Antibody mutations against the cell division protein ZapA

Target, ZapA from an Acidobacteriota bacterium: MPQDSSNVTNVEIHGLTYAVRSSLEPDVVNKYAAHVEKKMMDVETDEKAPTDSLKVAVLAALNITDEYFSSEGADQSVMRQVLKQVENLEKLIDEALASHA

Starting antibody Fv, with heavy (H:) and light (L:) chains each numbered sequentially: VH: DVQLQESGPSLVKPSQTLSLTCSVTGDSVSSNVWSWIRKFPGNRLEYMGYVNTSGKTYYNPSLKSRISITRDTSKNQYYLDLNSVTTEDTATYYCANYMLRYWGQGTLVTVSA VL: DIVLTQSPATLSVTPGNSVSLSCRASQSVDKSLHWYQQKSHESPRLLIKFASESLSGIPSRFSGSGSGTDFTLSINSVETEDFGMYFCQQHYQAPRTFGGGTKLEIK

The predicted pose of the binder on its target:
């Protein structure tokens, strides 16, 4: 977190609980968590789905990243905010991956 | 590819512990999140809980103090223990993955004196 | 816990006709509602995810709609293989919960 955070929101994503520290309202953090969960479910229900939750999480993150770079990219302030959130999500995934190994 | 198979006793006496095994093939127990679900007579389904990739568990509050889900990664199995059963615990028990995409065939457990 | 109420409890239909099955949630689950089919002596089968999203290998006659609290599974031109139980399931809030089911049977 590059800035001081005022909120902690607990979310569950694919069986792991995360304490997300940010200035965002809990409803917004929950919306982000639901989006990640949906993308992981999309990967797992694909007929060519990987068999392992780590690979599912990485593929979901790639799909979210593709979504980001494909959406529009014109607003620099929105872009900076989204990139900051991606960095926060990457830290959460790294913690889950480390505990999986 | 992924296959789940429940095993364990089909009959358990009241006040005993119901113990079931889920054997997983085609995937590693340590690399996924695995669930237990049961279906009561009358077709009511209940999500019981899961064990995640780090070995941590979630239990439905309705079963809290009575349920334990564990795993043995060397045998590629995970387990359900339900303590202090009554006839109301008679159900078909299923193992499944986290997203409930892949299910075992189910095993009927009857709780009777 | 979020209660899912399915109606009707039993739906009798002549093959070839179309039907709609209802699932109503006690509070909003957004689109985090999934539909399962369970035939006799089989395990549940995922039919529709996230209210309306189809899955590979599921016949196109199955479709879903809804958001929030009111959801519908539609089966266009029911076939004899479709008879069995249908459950909705929410994954919006723990604990995950299932509806009480609708039995689809031949008229």
């Amino acid at each position: 977190m590059p800035q001081d955070s005022s909120n902690v929101t607990n979310v569950e994503i694919h069986g792991l609980t995360y304490a997300v520290r940010s200035s965002l309202e809990p409803d917004v953090v929950n919306k982000y968590a639901a989006h990640v969960e949906k993308k992981m479910m999309d990967v797992e229900t694909d007929e060519k789905a990987p068999t392992d939750s780590l690979k599912v999480a990485v593929l979901a993150a790639l799909n979210i990243t593709d979504e980001y770079f494909s959406s529009e990219g014109a607003d620099q302030s929105v872009m900076r905010q989204v990139l900051k959130q991606v960095e926060n999500l990457e830290k959460l995934i790294d913690e889950a991956l480390a505990s999986h190994a | 590819d992924v296959q789940l198979q429940e095993s364990g006793p089909s009959l358990v006496k009241p006040s005993q512990t119901l113990s079931l095994t889920c054997s997983v093939t085609g995937d590693s127990v340590s690399s996924n999140v695995w669930s237990w679900i049961r279906k009561f007579p009358g077709n009511r389904l209940e999500y019981m809980g899961y064990v995640n990739t780090s070995g941590k568990t979630y239990y439905n509050p309705s079963l809290k103090s009575r349920i334990s889900i564990t795993r043995d990664t060397s045998k590629n199995q995970y387990y359900l223990d339900l303590n202090s059963v009554t006839t109301e615990d008679t159900a078909t028990y299923y193992c499944a993955n986290y997203m409930l995409r892949y299910w075992g065939q189910g095993t009927l457990v009857t709780v009777s004196a | 816990d979020i209660v899912l109420t399915q109606s009707p409890a039993t739906l009798s239909v002549t093959p070839g006709n179309s039907v709609s099955l209802s699932c109503r949630a006690s509070q909003s689950v957004d689109k985090s509602l999934h539909w399962y089919q369970q035939k006799s002596h089989e395990s549940p089968r995922l039919l529709i995810k996230f209210a309306s999203e189809s899955l590979s290998g599921i016949p196109s006659r199955f479709s879903g709609s809804g958001s929030g609290t009111d959801f519908t599974l539609s089966i266009n031109s029911v076939e004899t293989e479709d008879f069995g139980m249908y459950f909705c399931q929410q994954h919006y809030q723990a604990p995950r919960t299932f509806g009480g089911g609708t039995k689809l049977e031949i008229k």

All structures and binding effects here are computed predictions, not measurements.

What do H:G26A in CDR-H1 and L:F50L in CDR-L2 do together?

Prediction: Computed binding falls sharply from that of the parent sequence, the best design so far, which stays in place. H:G26 only grazes target T51, while L:F50 lies against helix residues K38 and M41 (unprefixed residues are always the target's). Leucine may cover them less well than a ring, but the mutant has no reliable modelled pose to check.

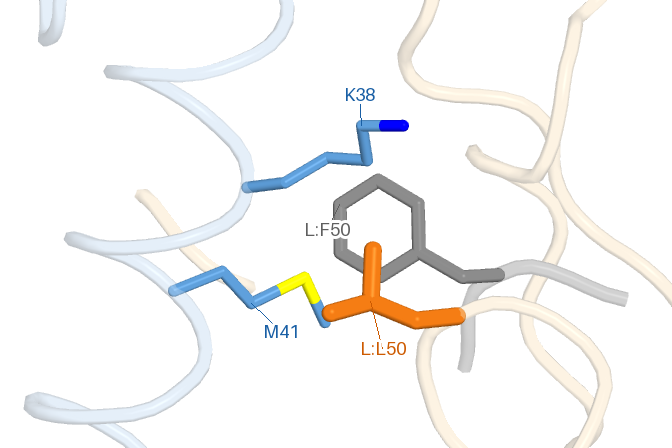
L:F50L near target K38 and M41, with the old side chain gray, the new one orange and target residues blue. Dashes in these pictures mark polar contacts in a single prediction; only those that persist from model to model count as bonds in the text.

How does H:N52W in CDR-H2 fare with L:H91E in CDR-L3?

Prediction: The mutant scores far below the parent sequence, and its placement is uncertain. H:N52 hydrogen bonds to the G15 backbone and rests against L16, where tryptophan may be too bulky. L:H91 just reaches E37, which could repel a glutamate.

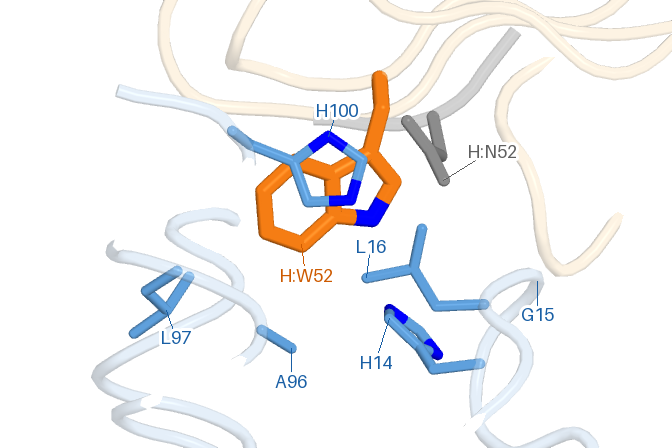
H:N52W with target H14, G15, L16, A96, L97 and H100.

What if H:G26Q is paired with the framework mutation L:K49S?

Prediction: This pair is expected to hurt binding badly. L:K49 lies along M41, forms a salt bridge with D42 and hydrogen bonds to T45. Serine lacks its charge and reach, though with no dependable pose, replacing the flexible H:G26 cannot be ruled out as the cause.

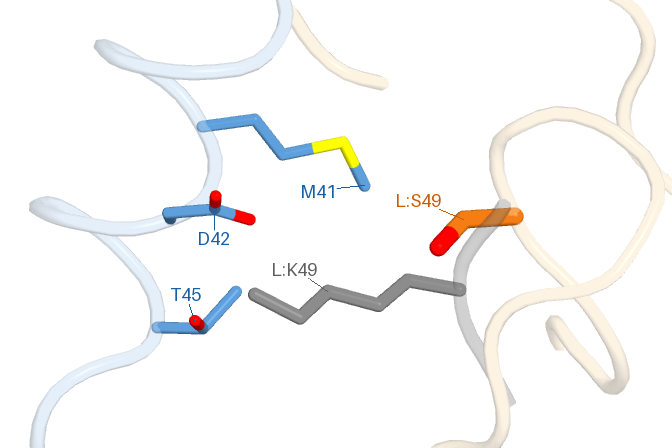
L:K49S beside target M41, D42 and T45.

What comes of combining H:N52T with L:K49N?

Prediction: Computed binding goes down steeply, and the model cannot place the antibody with confidence. Threonine may not reach the G15 backbone as H:N52 does, and a neutral asparagine cannot replace the salt bridge from L:K49 to D42.

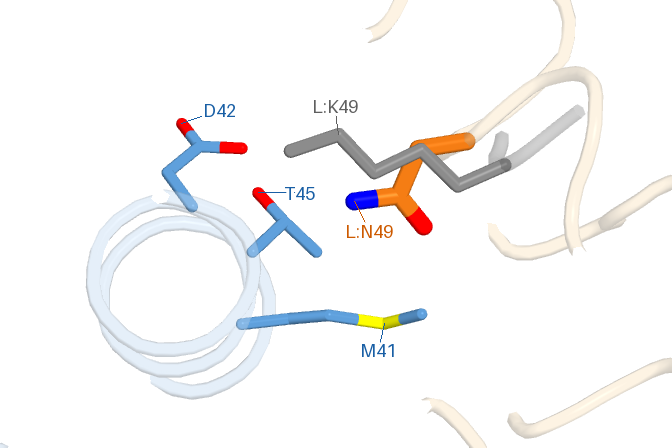
L:K49N beside target M41, D42 and T45.

How does the antibody respond to H:Y98T in CDR-H3 and L:S56R in CDR-L2?

Prediction: It scores well below the parent sequence, without a trustworthy pose. H:Y98 covers loop residues H14 and G15 and hydrogen bonds to the G15 backbone, a lot to ask of a small threonine. L:S56 has no lasting target contact to lose, although arginine adds bulk and charge.

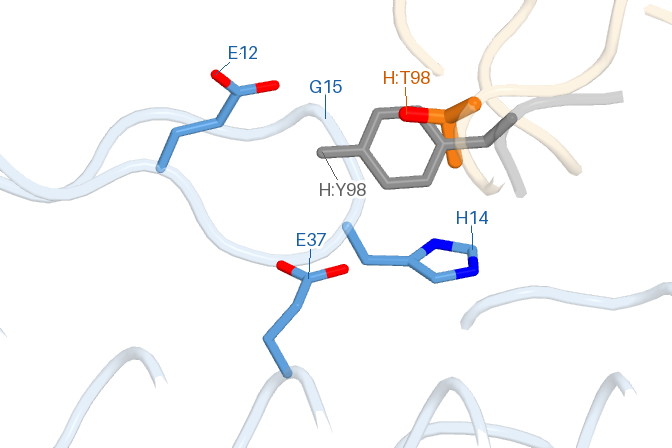
H:Y98T with target E12, H14, G15 and E37.

What is the effect of H:N32L in CDR-H1 with L:L55F in CDR-L2?

Prediction: The mutations are expected to hurt binding. H:N32 hydrogen bonds to S53 and the T51 backbone, which a leucine side chain cannot do, and phenylalanine might crowd the place where L:L55 meets T45. The pose is too uncertain to tell.

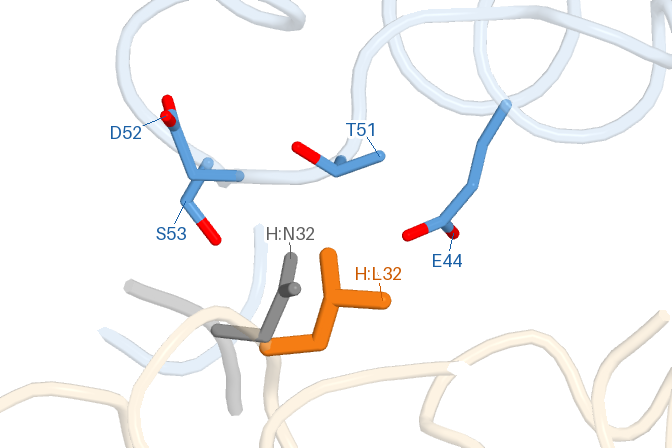
H:N32L among target E44, T51, D52 and S53.

What happens when H:Y98T is paired with H:S31N in CDR-H1?

Prediction: Computed binding drops a long way, and no reliable pose emerges. H:S31 touches D52 and bonds to S53 through its backbone, which asparagine could in principle also do. Both mutants carrying H:Y98T do poorly, so suspicion falls on the lost ring over H14 and G15.

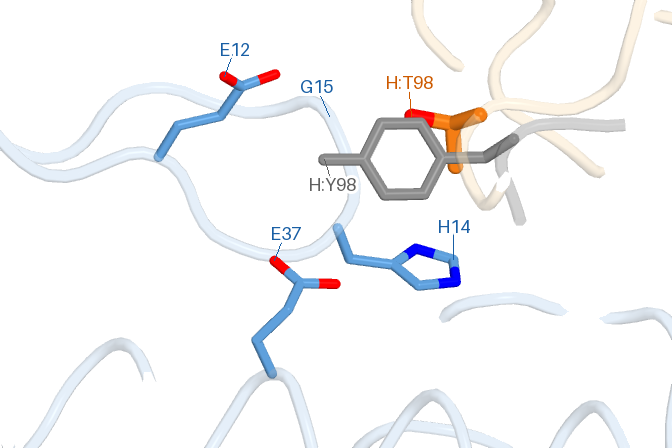
H:Y98T near target E12, H14, G15 and E37.

What do H:Y58K in CDR-H2 and H:R101L in CDR-H3 bring?

Prediction: Computed binding goes up greatly, and this mutant becomes the parent sequence. H:Y58 has no stable contact, whereas lysine forms a salt bridge with E12 on a target strand. H:L101 keeps the arginine's contact with T45 and adds E44, suggesting that a compact nonpolar group suits this helix surface. Either mutation could drive the gain. Elsewhere, H:V2 meets T51 and H:V33 leaves H14, while L:K49 loses its hydrogen bond to T45 and nears the like-charged K38.

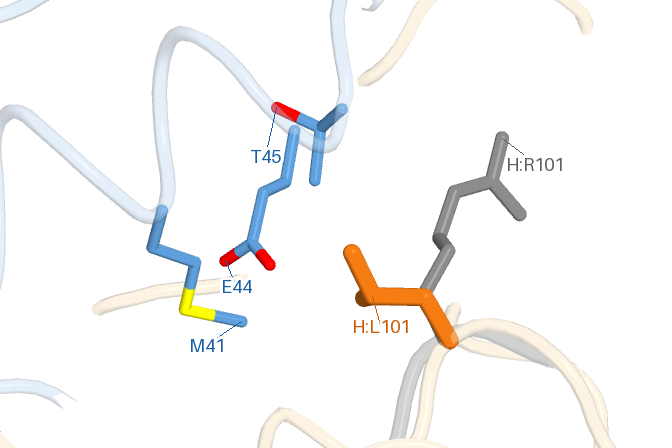
H:R101L beside target M41, E44 and T45.

How do H:Y50N and H:N52Q, both in CDR-H2, compare with the parent sequence?

Prediction: They score below it. H:Y50 lies against E12 and G15 and hydrogen bonds to both, while the shorter asparagine holds on to neither. H:Q52 keeps the bond to the G15 backbone and fits against G15 as well as L16, and H:M99 gains contact with E37. The missing tyrosine is therefore the likelier cost.

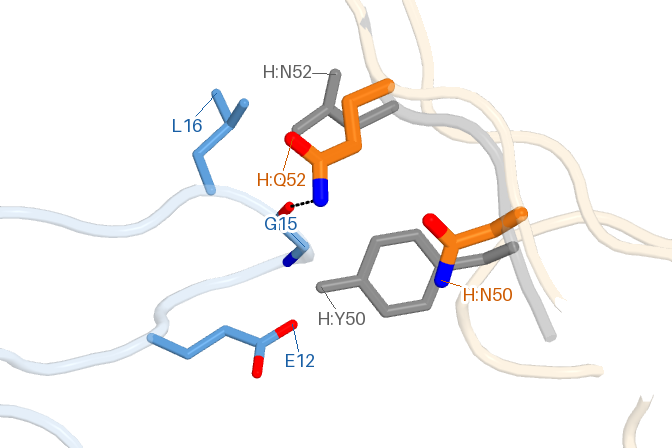
H:Y50N and H:N52Q with target E12, G15 and L16.

What follows from H:N32E together with H:Y102K in CDR-H3?

Prediction: Computed binding stays about level, and the parent sequence is kept. H:E32 gives up the asparagine's hydrogen bonds to T51 and S53 and sits near the like-charged E44. H:K102 loses the tyrosine's faint touch on E44. These contacts look unfavorable and do not explain the unchanged result.

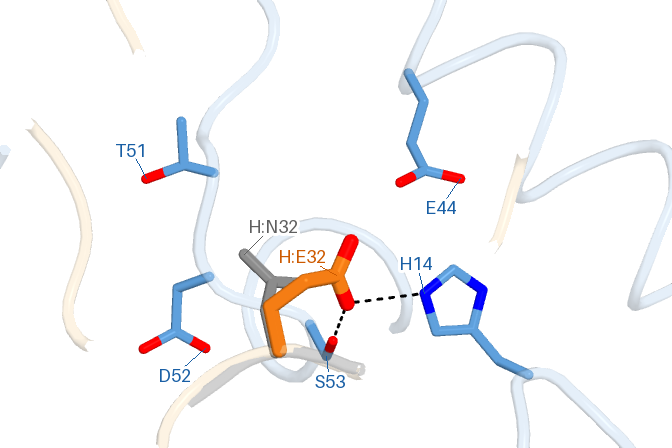
H:N32E among target H14, E44, T51, D52 and S53.

And if H:Y102K is combined with H:D27W in CDR-H1?

Prediction: This pair is expected to help binding, and both mutations enter the parent sequence. H:D27 touches and hydrogen bonds to T51, while tryptophan keeps only the touch, and H:V2 loses its own contact there. H:K102 again makes no lasting contact. Both mutations make the antibody more positive, which may suit a site rich in acidic residues, but the contacts alone do not account for the gain.

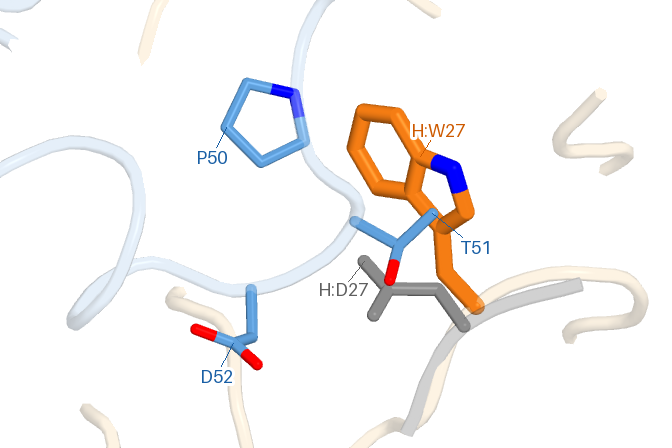
H:D27W beside target P50, T51 and D52.

What do the CDR-H2 mutations H:Y50R and H:T53K do?

Prediction: Computed binding goes down heavily, so neither is kept. Arginine forms a salt bridge with E12 and retains the tyrosine's contacts with G15. H:K53 hydrogen bonds to S53, which threonine only brushes, and H:N32 gains a bond to the S53 backbone. On the other side, the ring's packing against E12 is gone, as is a hydrogen bond from H:Y98 to E12. Those losses may matter, but the contacts hardly explain so large a drop.

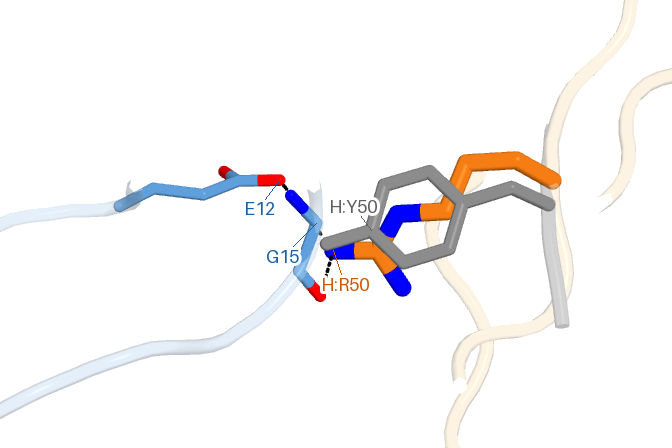
H:Y50R with target E12 and G15.

How does H:S31R fare alongside H:M99F in CDR-H3?

Prediction: The mutant scores above the parent sequence and replaces it. H:R31 repeats the serine's contact with D52 and backbone bonds to S53. H:M99 touches H14, M41 and E44 in the parent sequence, and phenylalanine extends this to E37 and M40, plausibly filling the space between loop and helix better. H:N97 gains a hydrogen bond to E44, and H:Y98 gains one to E37 while losing its bond to G15. H:N52 settles against G15, and L:S56 leaves E47. The visible changes point to the ring, though neither mutation is tested alone.

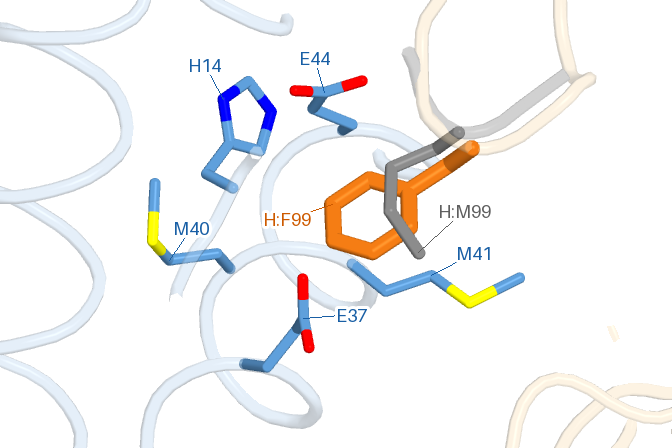
H:M99F among target H14, E37, M40, M41 and E44.

What is the result of H:F99W with H:L101I?

Prediction: A large loss of binding is expected, and the parent sequence stands. Tryptophan adds a hydrogen bond to H14 but no longer touches M40. H:Y98 stops lying against E37, though it regains its bond to G15. Isoleucine meets E44 and T45 as leucine does. The larger ring may fit poorly here, but isoleucine's different branching could also contribute.

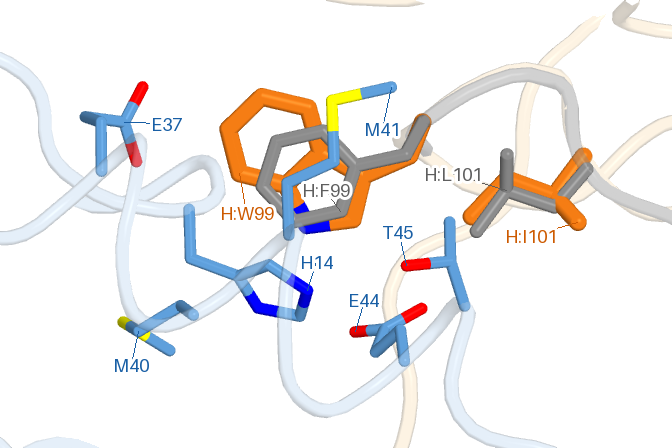
H:F99W and H:L101I with target H14, E37, M40, M41, E44 and T45.

What about H:W27T with L:H34Y in CDR-L1?

Prediction: The mutant scores about even with the parent sequence and is not adopted. Threonine both touches and hydrogen bonds to T51, and H:V2 returns to that residue. L:Y34 rests on M41 as the histidine does. H:N97 loses its bond to E44, and H:Y98 its packing against E37. Gains and losses may cancel, and a large ring does not seem essential at H:27.

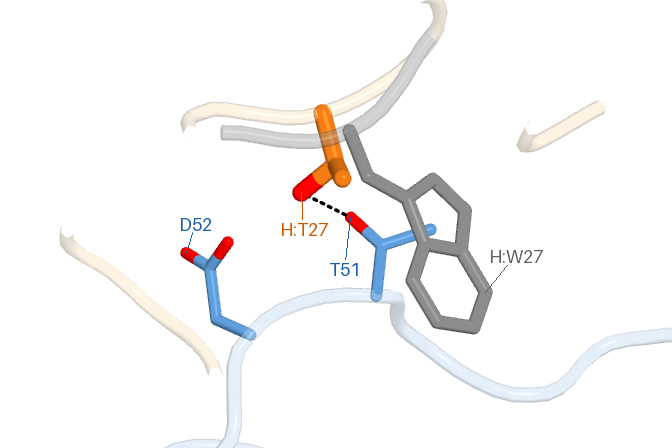
H:W27T near target T51 and D52, with the old binder superimposed on the new pose.

What happens with H:Y98S and L:K49N together?

Prediction: Computed binding falls far below that of the parent sequence. H:Y98 spans H14, G15 and E37 and hydrogen bonds to E12 and E37, whereas serine touches and bonds to H14 alone. L:N49 stays on M41 but loses T45 and the salt bridge to D42. Escaping the nearby charge of K38 apparently does not compensate. Both shorter side chains give up contacts, so the cost may be shared.

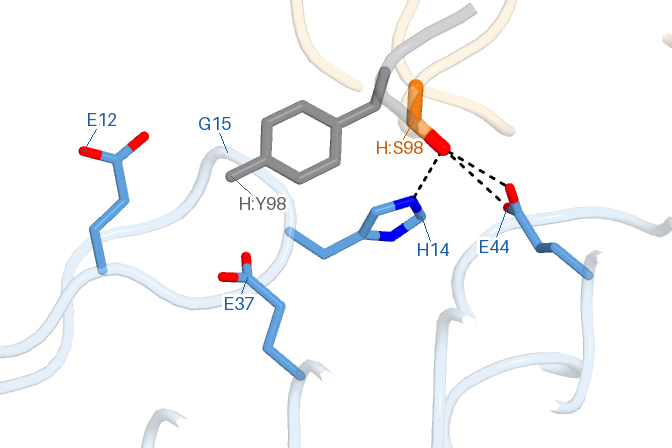
H:Y98S with target E12, H14, G15, E37 and E44.

How do H:Y50D and H:K58S affect the design?

Prediction: They are expected to hurt binding and are left out. Aspartate replaces the tyrosine's contacts with E12 and G15 by a negative charge close to E12. Serine drops the H:K58 salt bridge, and H:Y98 also loses its bond to E12. That glutamate is left without these partners and faces a like charge, a plausible reason for the decline.

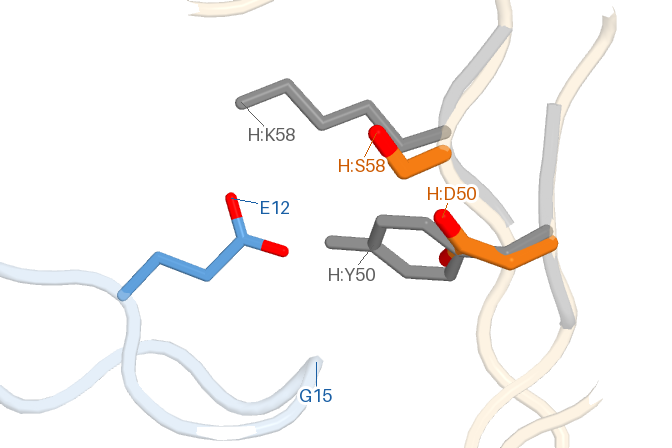
H:Y50D and H:K58S near target E12 and G15.

What do the CDR-H1 neighbors H:N32K and H:V33S do?

Prediction: Computed binding goes down, leaving the parent sequence unchanged. Lysine trades the asparagine's bond to the T51 backbone for one to the P50 backbone, forms a salt bridge with E44 and lies against T51 and D52. Serine swaps the valine's packing against H14 for a backbone hydrogen bond. H:Y98 regains its bond to G15 but stops lying against E37, and H:N97 loses E44. The new polar contacts may not repay the lost packing and the cost of shedding water.

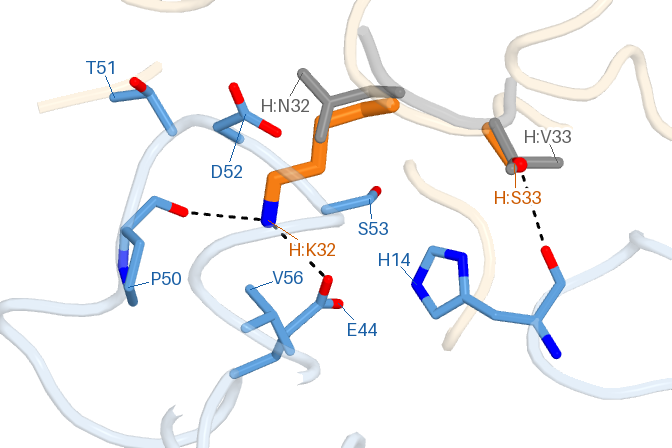
H:N32K and H:V33S with target H14, E44, P50, T51, D52, S53 and V56.

Which design comes out best overall?

It is the one carrying H:D27W, H:S31R, H:Y58K, H:M99F, H:R101L and H:Y102K, with the original light chain. Its predicted binding is far above that of the starting antibody, and its interface is modelled with confidence.

Final sequence: VH: DVQLQESGPSLVKPSQTLSLTCSVTGWSVSRNVWSWIRKFPGNRLEYMGYVNTSGKTKYNPSLKSRISITRDTSKNQYYLDLNSVTTEDTATYYCANYFLLKWGQGTLVTVSA VL: DIVLTQSPATLSVTPGNSVSLSCRASQSVDKSLHWYQQKSHESPRLLIKFASESLSGIPSRFSGSGSGTDFTLSINSVETEDFGMYFCQQHYQAPRTFGGGTKLEIK

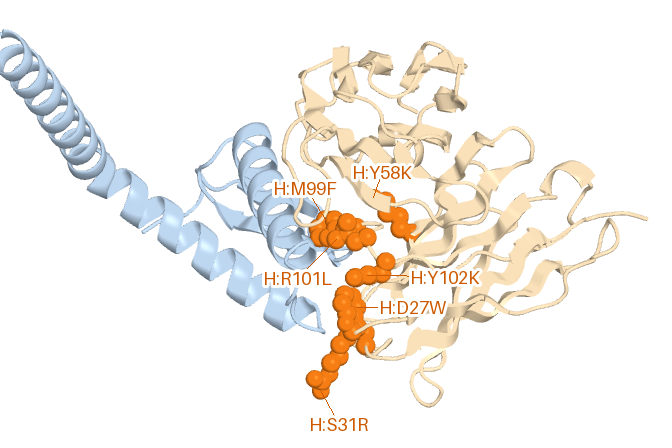
The whole final complex, with the target pale blue, the binder pale orange and side chains that differ from the start as orange spheres.

What does this target want from a binder?

Since the mutations come in pairs, preferences at single positions are inferences. Around E12, H14, G15 and L16, the predictions favor tyrosines at H:50 and H:98, an amide at H:52 to bond with the G15 backbone, and lysine at H:58 to pair with E12. Along the helix from E37 to T45, they favor phenylalanine at H:99 and leucine at H:101. The light chain completes this surface, with L:F50 over K38 and M41, L:K49 paired with D42 and L:E53 paired with K38.

The stretch from T51 to S53 appears more tolerant. It is held partly by backbone bonds from H:31, which serine and arginine both provide, and either tryptophan or threonine can meet T51 from H:27.

The predictions argue against replacing either key tyrosine, shortening L:K49, enlarging H:F99 to tryptophan or placing an acid beside E12. Extra salt bridges and hydrogen bonds are no guarantee, as mutants that add them while giving up close packing can still score below the parent sequence.